A phenylalanine projects from a helix of cytochrome b-c1 complex subunit 7, the target, into a site lined with aromatic side chains and dotted with acidic ones. The starting design, a 71-residue minibinder, lays its first helix across this ring, while a loop and a second helix add further contacts.

Target sequence: MALLRLGNRLWLNFCKSYQASVVSSLNQYGLKYDDIKVEDEDYQKALSRMSPEELQLRARRFKRAFDIDVKRKYLPEDLQKLQQPLEPYATKLIDDAKERRIEREILNTYN

Starting binder sequence: SEHQMIFQSWKSLISKIQQILGLRIILKPIRNFAKKGLLKGYMTDEQVDDLIDYIEERIDELFEEIYEENQ

Predicted starting complex, target first:
Amino acid sequence: MALLRLGNRLWLNFCKSYQASVVSSLNQYGLKYDDIKVEDEDYQKALSRMSPEELQLRARRFKRAFDIDVKRKYLPEDLQKLQQPLEPYATKLIDDAKERRIEREILNTYN
Amino acid sequence: SEHQMIFQSWKSLISKIQQILGLRIILKPIRNFAKKGLLKGYMTDEQVDDLIDYIEERIDELFEEIYEENQ
Repeated sequence: MALLRLGNRLWLNFCKSYQASVVSSLNQYGLKYDDIKVEDEDYQKALSRMSPEELQLRARRFKRAFDIDVKRKYLPEDLQKLQQPLEPYATKLIDDAKERRIEREILNTYN
Repeated sequence: SEHQMIFQSWKSLISKIQQILGLRIILKPIRNFAKKGLLKGYMTDEQVDDLIDYIEERIDELFEEIYEENQ
């Protein structure tokens, strides 16, 4: 008897549990979800359109997180509670860059 | 120019650090869920082991790249 695929409700609970674990890890390092997205062409374009101040804040988050990771520690619990890991800062810029790239690729196909 | 090369080197370092941290964040729950049997029905044990090995190898490669670029 083959094992049946889990139902939609169990799958949704699995996804929520996985997301919660990722959010917990983001808090432990003081990172945002937008920090760990794949750095593809669209992401790199989005970074080029960010202000120097925003880029500096992003770099400081990575430096702190890397230091914590090397020391095998986490942010203190009270600081973890202050994190806003799901607050977007690059999502719109990434989506805009992707839309423009796809449009350009379509136009180049007809030329 | 030397200023553009230094800026690009710094961007490259930050990008590799971001990738390492992102991979560690993703890997941790995968290991935990596999240990608890929560991936059964979605992935075989072999598929899980292959995924973990791939992620660990990528992390090692990124550390090697950082080391080589800062020699």

All structures here are computed, so every effect on binding is a prediction rather than a measurement. Each round mutates the binder that is currently the running best.

## Round 1: P29K+I30V

In the binder's first helix, Pro29 rests against target Tyr18 and Ser21, and Ile30 grazes that tyrosine. P29K+I30V ranks worse and is dropped. The variant has no reliable placement; lysine may fit poorly here, but the two effects cannot be separated.

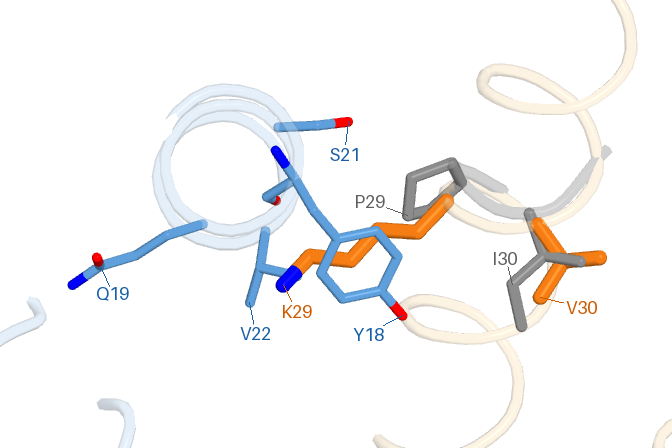
P29K+I30V laid onto the earlier pose near target Tyr18 and Ser21, with old side chains gray, new ones orange and target residues blue. Dashes in these pictures mark polar contacts in a single prediction; the text counts only contacts that most of the models share.

## Round 2: I14L

Binder Ile14, earlier in that helix, leans on the projecting target phenylalanine, Phe62. I14L is predicted to improve binding and becomes the running best. Leucine keeps that contact and reaches target Ala59, while binder Leu21 trades target Phe66 and Asp69 for Phe62. Branching farther from the backbone may ease the packing.

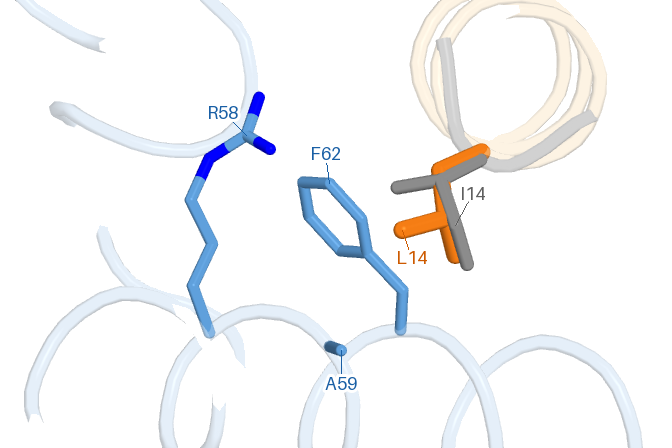
I14L beside target Arg58, Ala59 and Phe62.

## Round 3: Q18D

Binder Gln18 hydrogen-bonds to the target backbone at Asp35, Ile36 and Lys37, and touches Glu39 and Phe62. Q18D is predicted to impair binding severely and is discarded. No dependable pose emerges. Aspartate is shorter, cannot donate hydrogen bonds and is probably repelled by the nearby acids.

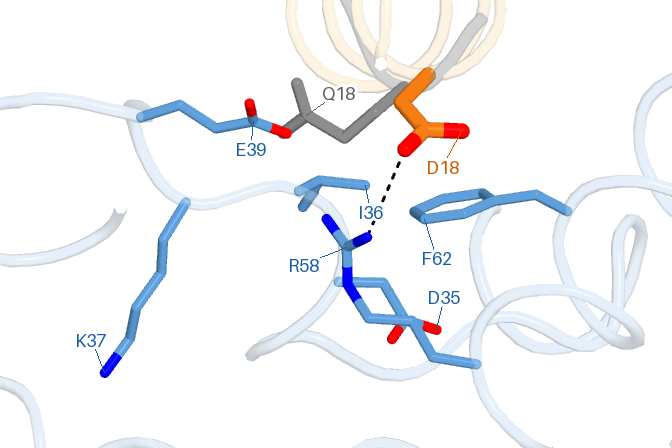
Q18D near target Asp35, Lys37 and Glu39.

## Round 4: Q18W+L21R

Q18W+L21R replaces the same glutamine along with binder Leu21, which nestles among target Leu31, Phe62 and Ala65. The pair ranks far worse and is set aside, its placement uncertain. Losing the amide, burying a charge, or both could be responsible.

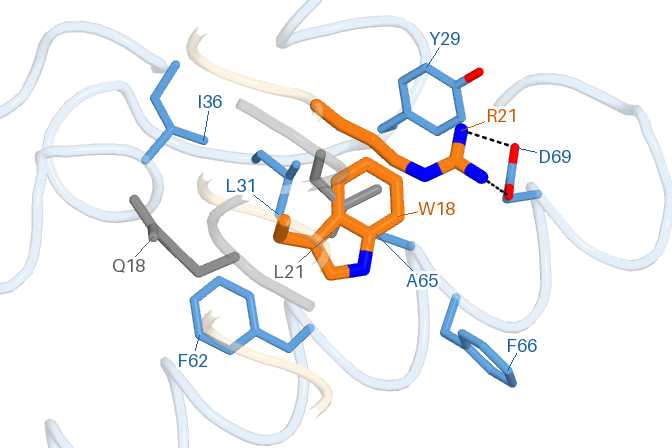
Q18W+L21R among target Leu31, Ile36, Phe62 and Ala65.

## Round 5: P29T+N32D+Y42F

Binder Pro29 meets target Tyr18 and Ser21, binder Asn32 has no steady partner, and Tyr42 in the binder's loop lies against target Trp11 and Phe14. With P29T+N32D+Y42F, the modelled interface improves, giving a new running best.

Thr29 retains the Tyr18 contact, and both it and Asp32 hydrogen-bond to target Ser21. These bonds may outweigh the losses: binder Phe42 has no steady contact, binder Leu39 leaves target Phe14, and binder Ile26 loses its backbone bond to target Tyr18. No single mutation can be credited.

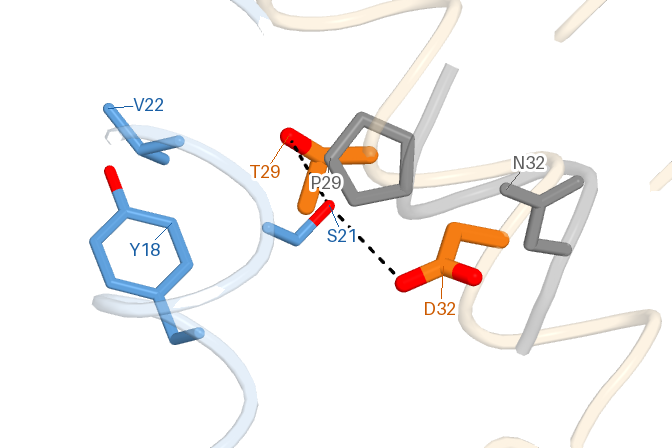
P29T+N32D beside target Tyr18, Ser21 and Val22.

## Round 6: F33Y

Late in the first helix, binder Phe33 covers target Phe14, Ser17 and Tyr18. F33Y is predicted to destabilize the complex greatly and is rejected. No trustworthy pose shows why, but the added hydroxyl may be crowded or buried without a partner.

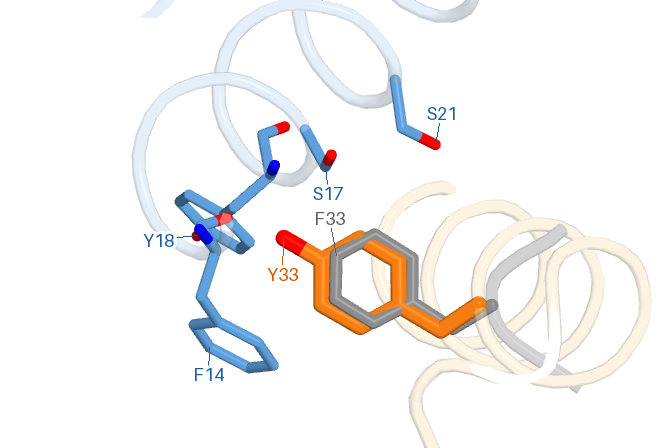
F33Y overlaid on the earlier pose near target Phe14, Ser17 and Tyr18.

## Round 7: Q18F

Q18F puts a ring where binder Gln18 bonds to the backbone of target Asp35 and Lys37. It ranks far worse and is not kept. Its position is unresolved, but the result suggests that hydrophobic bulk beside target Phe62 cannot replace the amide's hydrogen bonds.

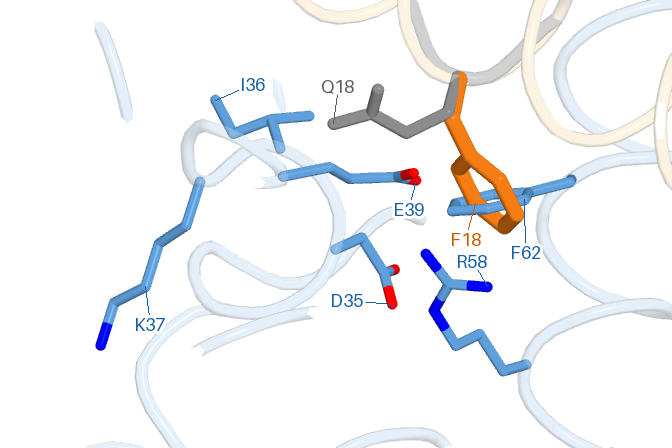
Q18F on the earlier pose, with target Asp35, Lys37 and Phe62.

## Round 8: L21Q+T29Y+F63R

L21Q+T29Y+F63R alters the binder's leucine beside target Leu31, its threonine bonded to target Ser21, and its second-helix Phe63, which contacts target Phe66 and Val70. The modelled interface deteriorates sharply, and the running best stands. No clear pose remains; polar replacements at hydrophobic contacts are plausible causes, as is tyrosine's bulk.

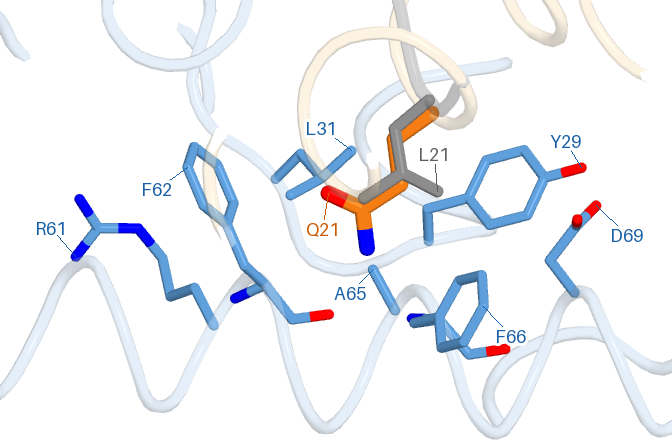
L21Q on the earlier pose, among target Leu31, Phe62 and Ala65.

## Round 9: R24W

Midway along the first helix, binder Arg24 lies against target Tyr29 and forms a salt bridge with Asp69. R24W is predicted to impair binding heavily and is dropped. The variant cannot be placed reliably, perhaps because a rigid, neutral ring cannot replace the charge pair.

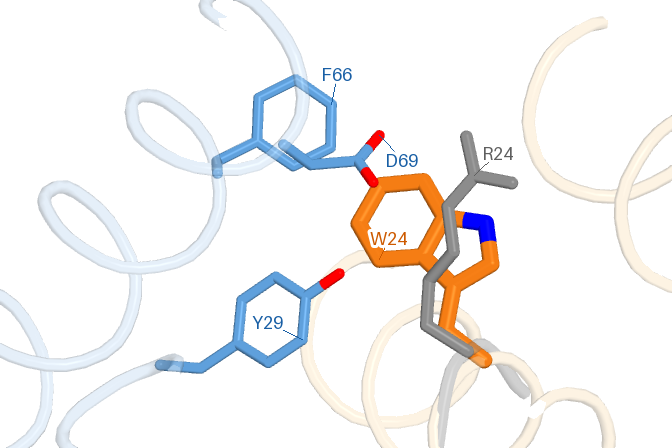
R24W beside target Tyr29, Phe66 and Asp69.

## Round 10: L21N+D32Q+F33L

Binder Leu21, Asp32 and Phe33 engage target Phe62, Ser21 and Phe14, respectively. L21N+D32Q+F33L ranks far worse and is discarded without a settled pose. A polar asparagine in hydrophobic surroundings is a likely liability, though this round does not isolate it.

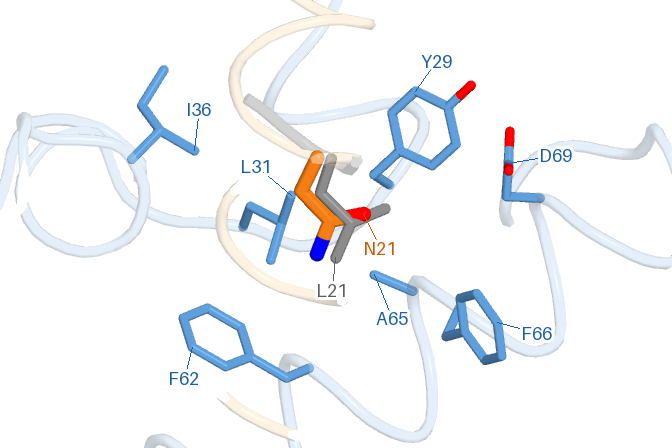
L21N overlaid on the earlier pose near target Leu31, Phe62 and Ala65.

## Round 11: R24G+F63V

R24G+F63V removes the binder side chain paired with target Asp69 and shrinks the one against target Phe66 and Val70. Together they are predicted to destabilize the complex greatly, so neither is kept. The pose is uncertain; lost charge pairing, reduced packing and glycine's weak helix preference could all contribute.

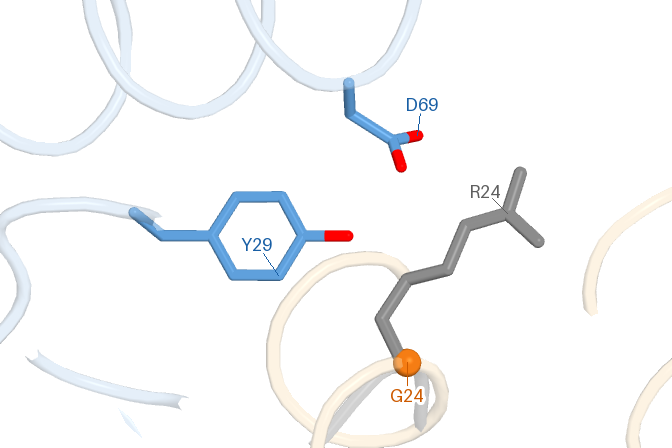
R24G on the earlier pose, beside target Tyr29 and Asp69.

## Round 12: L21K

L21K changes only the binder leucine lodged among target Leu31, Phe62 and Ala65. The modelled interface deteriorates severely, and leucine stays. Although no reliable pose results, this single mutation suggests that the hydrophobic pocket resists a buried charge, consistent with the earlier arginine variant.

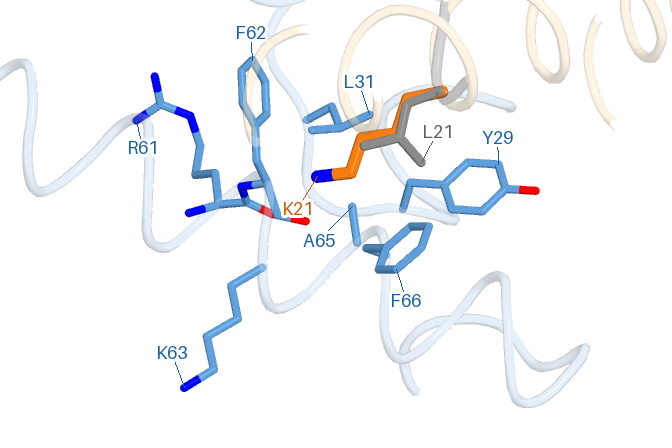
L21K laid onto the earlier pose among target Leu31, Phe62 and Ala65.

## Round 13: F33V

F33V removes the binder ring spanning target Phe14, Ser17 and Tyr18. Predicted binding is essentially unchanged, and the running best is retained. Valine reaches only Phe14, and binder Thr29 loses its bond to target Ser21. New packing of Thr29 against target Val22, and of binder Leu39 against Phe14, may compensate.

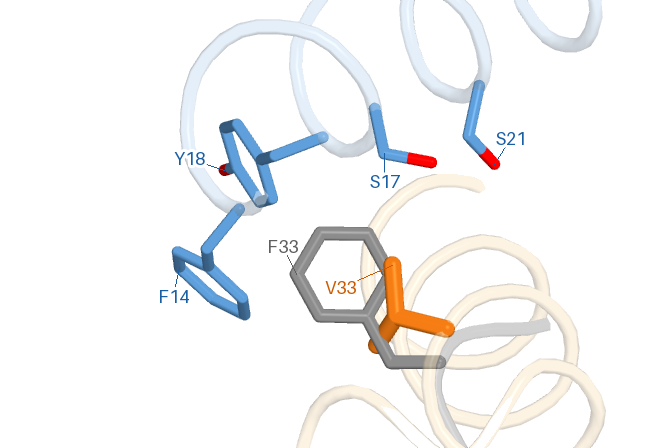
F33V facing target Phe14, Ser17 and Tyr18.

## Round 14: L14I+L21I+F63Y

Binder Leu14 touches target Ala59 and Phe62, Leu21 fills its pocket, and Phe63 meets target Phe66 and Val70. L14I+L21I+F63Y ranks about the same and is not adopted. Ile14 keeps the same partners, Ile21 exchanges target Phe62 for Tyr29 and Asp69, and Tyr63 adds a hydrogen bond to that aspartate. Gains and losses may cancel.

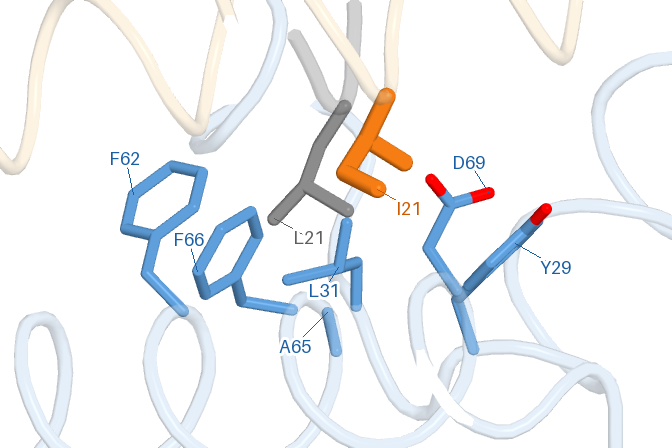
L21I among target Tyr29, Leu31, Ala65 and Asp69.

## Round 15: F33E

F33E introduces a carboxylate where binder Phe33 contacts target Phe14, Ser17 and Tyr18. It is predicted to impair binding severely and is rejected. No convincing pose forms, probably because this largely aromatic patch offers little to repay stripping water from a charge.

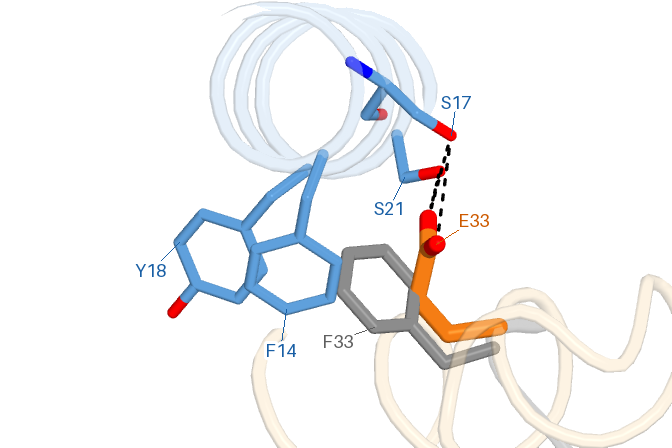
F33E near target Phe14, Ser17 and Tyr18.

## Round 16: K28N

Binder Lys28, in the first helix, touches target Ser25 and hydrogen-bonds to target Gln28 and Tyr74. K28N is predicted to stabilize the complex and joins the running best. Asparagine gives up both bonds for one to Ser25. A shorter side chain may cost less to hold in place.

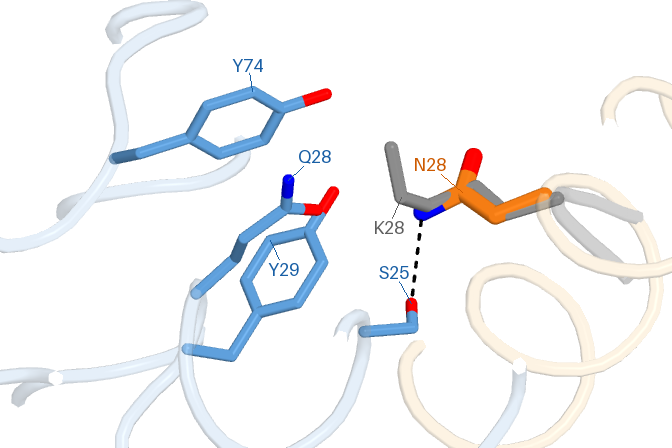
K28N with target Ser25, Gln28, Tyr29 and Tyr74.

## Round 17: L21I

L21I now comes alone, at the binder's contact with target Leu31, Phe62 and Ala65. It ranks far worse, lacks a dependable pose and is dropped. Shape apparently matters as well as hydrophobicity. The different surrounding sequence in round 14 may have accommodated isoleucine, but the contacts do not establish how.

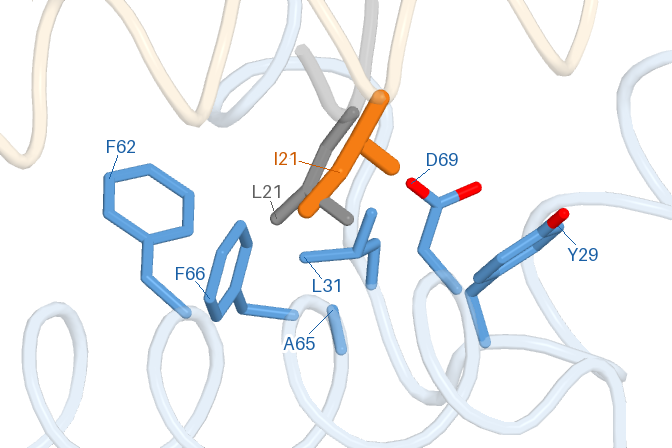
L21I beside target Leu31, Phe62 and Ala65.

## Round 18: W10Y+F33L

Binder Trp10, early in the first helix, has no steady target contact, while Phe33 covers target Phe14, Ser17 and Tyr18. The modelled interface improves with W10Y+F33L, and both are carried forward.

Tyr10 just brushes target Ala59, and Leu33 preserves the ring's contacts. Binder Ile20, Ile25 and Thr29 gain packing against target Phe66, Leu31 and Val22, respectively. The helix may settle more snugly, though neither mutation is tested alone.

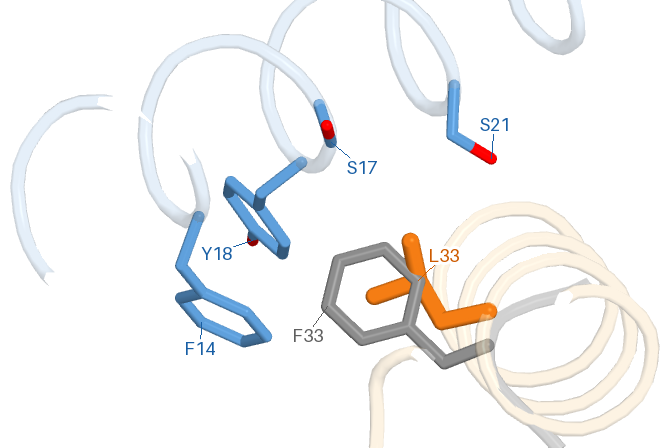
F33L against target Phe14, Ser17 and Tyr18.

## Round 19: S15V+I20V+F63Y

Binder Ser15 hydrogen-bonds to target Glu39, while binder Ile20 and Phe63 both touch target Phe66. S15V+I20V+F63Y leaves predicted binding about level, so the running best holds. Both valines only skim the target, which may offset a new bond from Tyr63 to target Asp69 and packing of binder Ile66 against target Phe66.

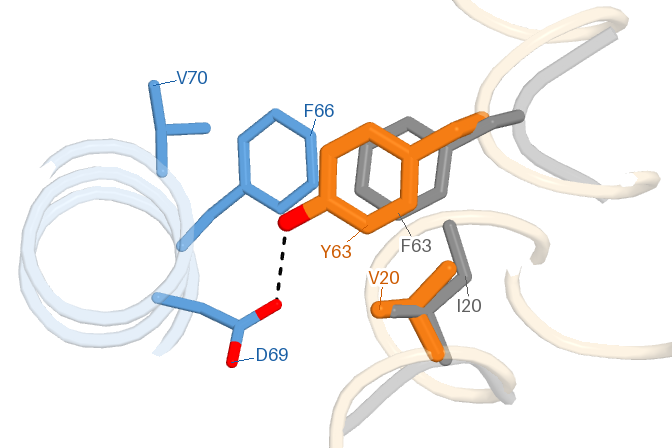
I20V+F63Y near target Phe66, Asp69 and Val70.

## What the target wants

The overall best design comes from round 18. It carries W10Y+I14L+K28N+P29T+N32D+F33L+Y42F, ranks far better than the start and has a confidently predicted interface.

Final binder sequence: SEHQMIFQSYKSLLSKIQQILGLRIILNTIRDLAKKGLLKGFMTDEQVDDLIDYIEERIDELFEEIYEENQ

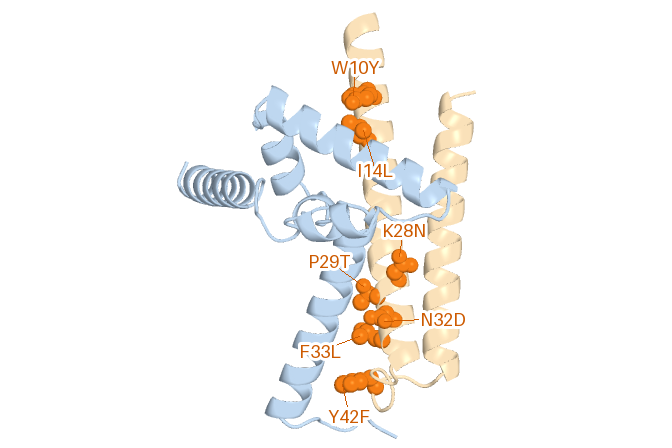
The final complex, with the target pale blue, the binder pale orange and side chains that differ from the start as orange spheres.

The predictions favor a binder helix that combines hydrophobic packing with well-placed polar groups. At its center, Gln18 supplies an amide to the target backbone, Leu21 fits among target Leu31, Phe62 and Ala65, and Arg24 pairs with target Asp69. Acidic or aromatic residues at binder position 18, charged or polar ones at 21, and loss of Arg24 all accompany large predicted losses. Even isoleucine at 21 is risky.

Around this center, the models favor binder Leu14 beside target Ala59, and retain binder Ile17, Ile20 and an aromatic residue at 63 against target Phe66. Binder position 33 suits a nonpolar side chain such as leucine, phenylalanine or valine, whereas tyrosine and glutamate are disfavored. Short polar residues suit the stretch just before it: in the final model, binder Asn28 bonds to target Tyr29, binder Thr29 rests against target Tyr18 and Val22, and binder Asp32 bonds to target Ser21.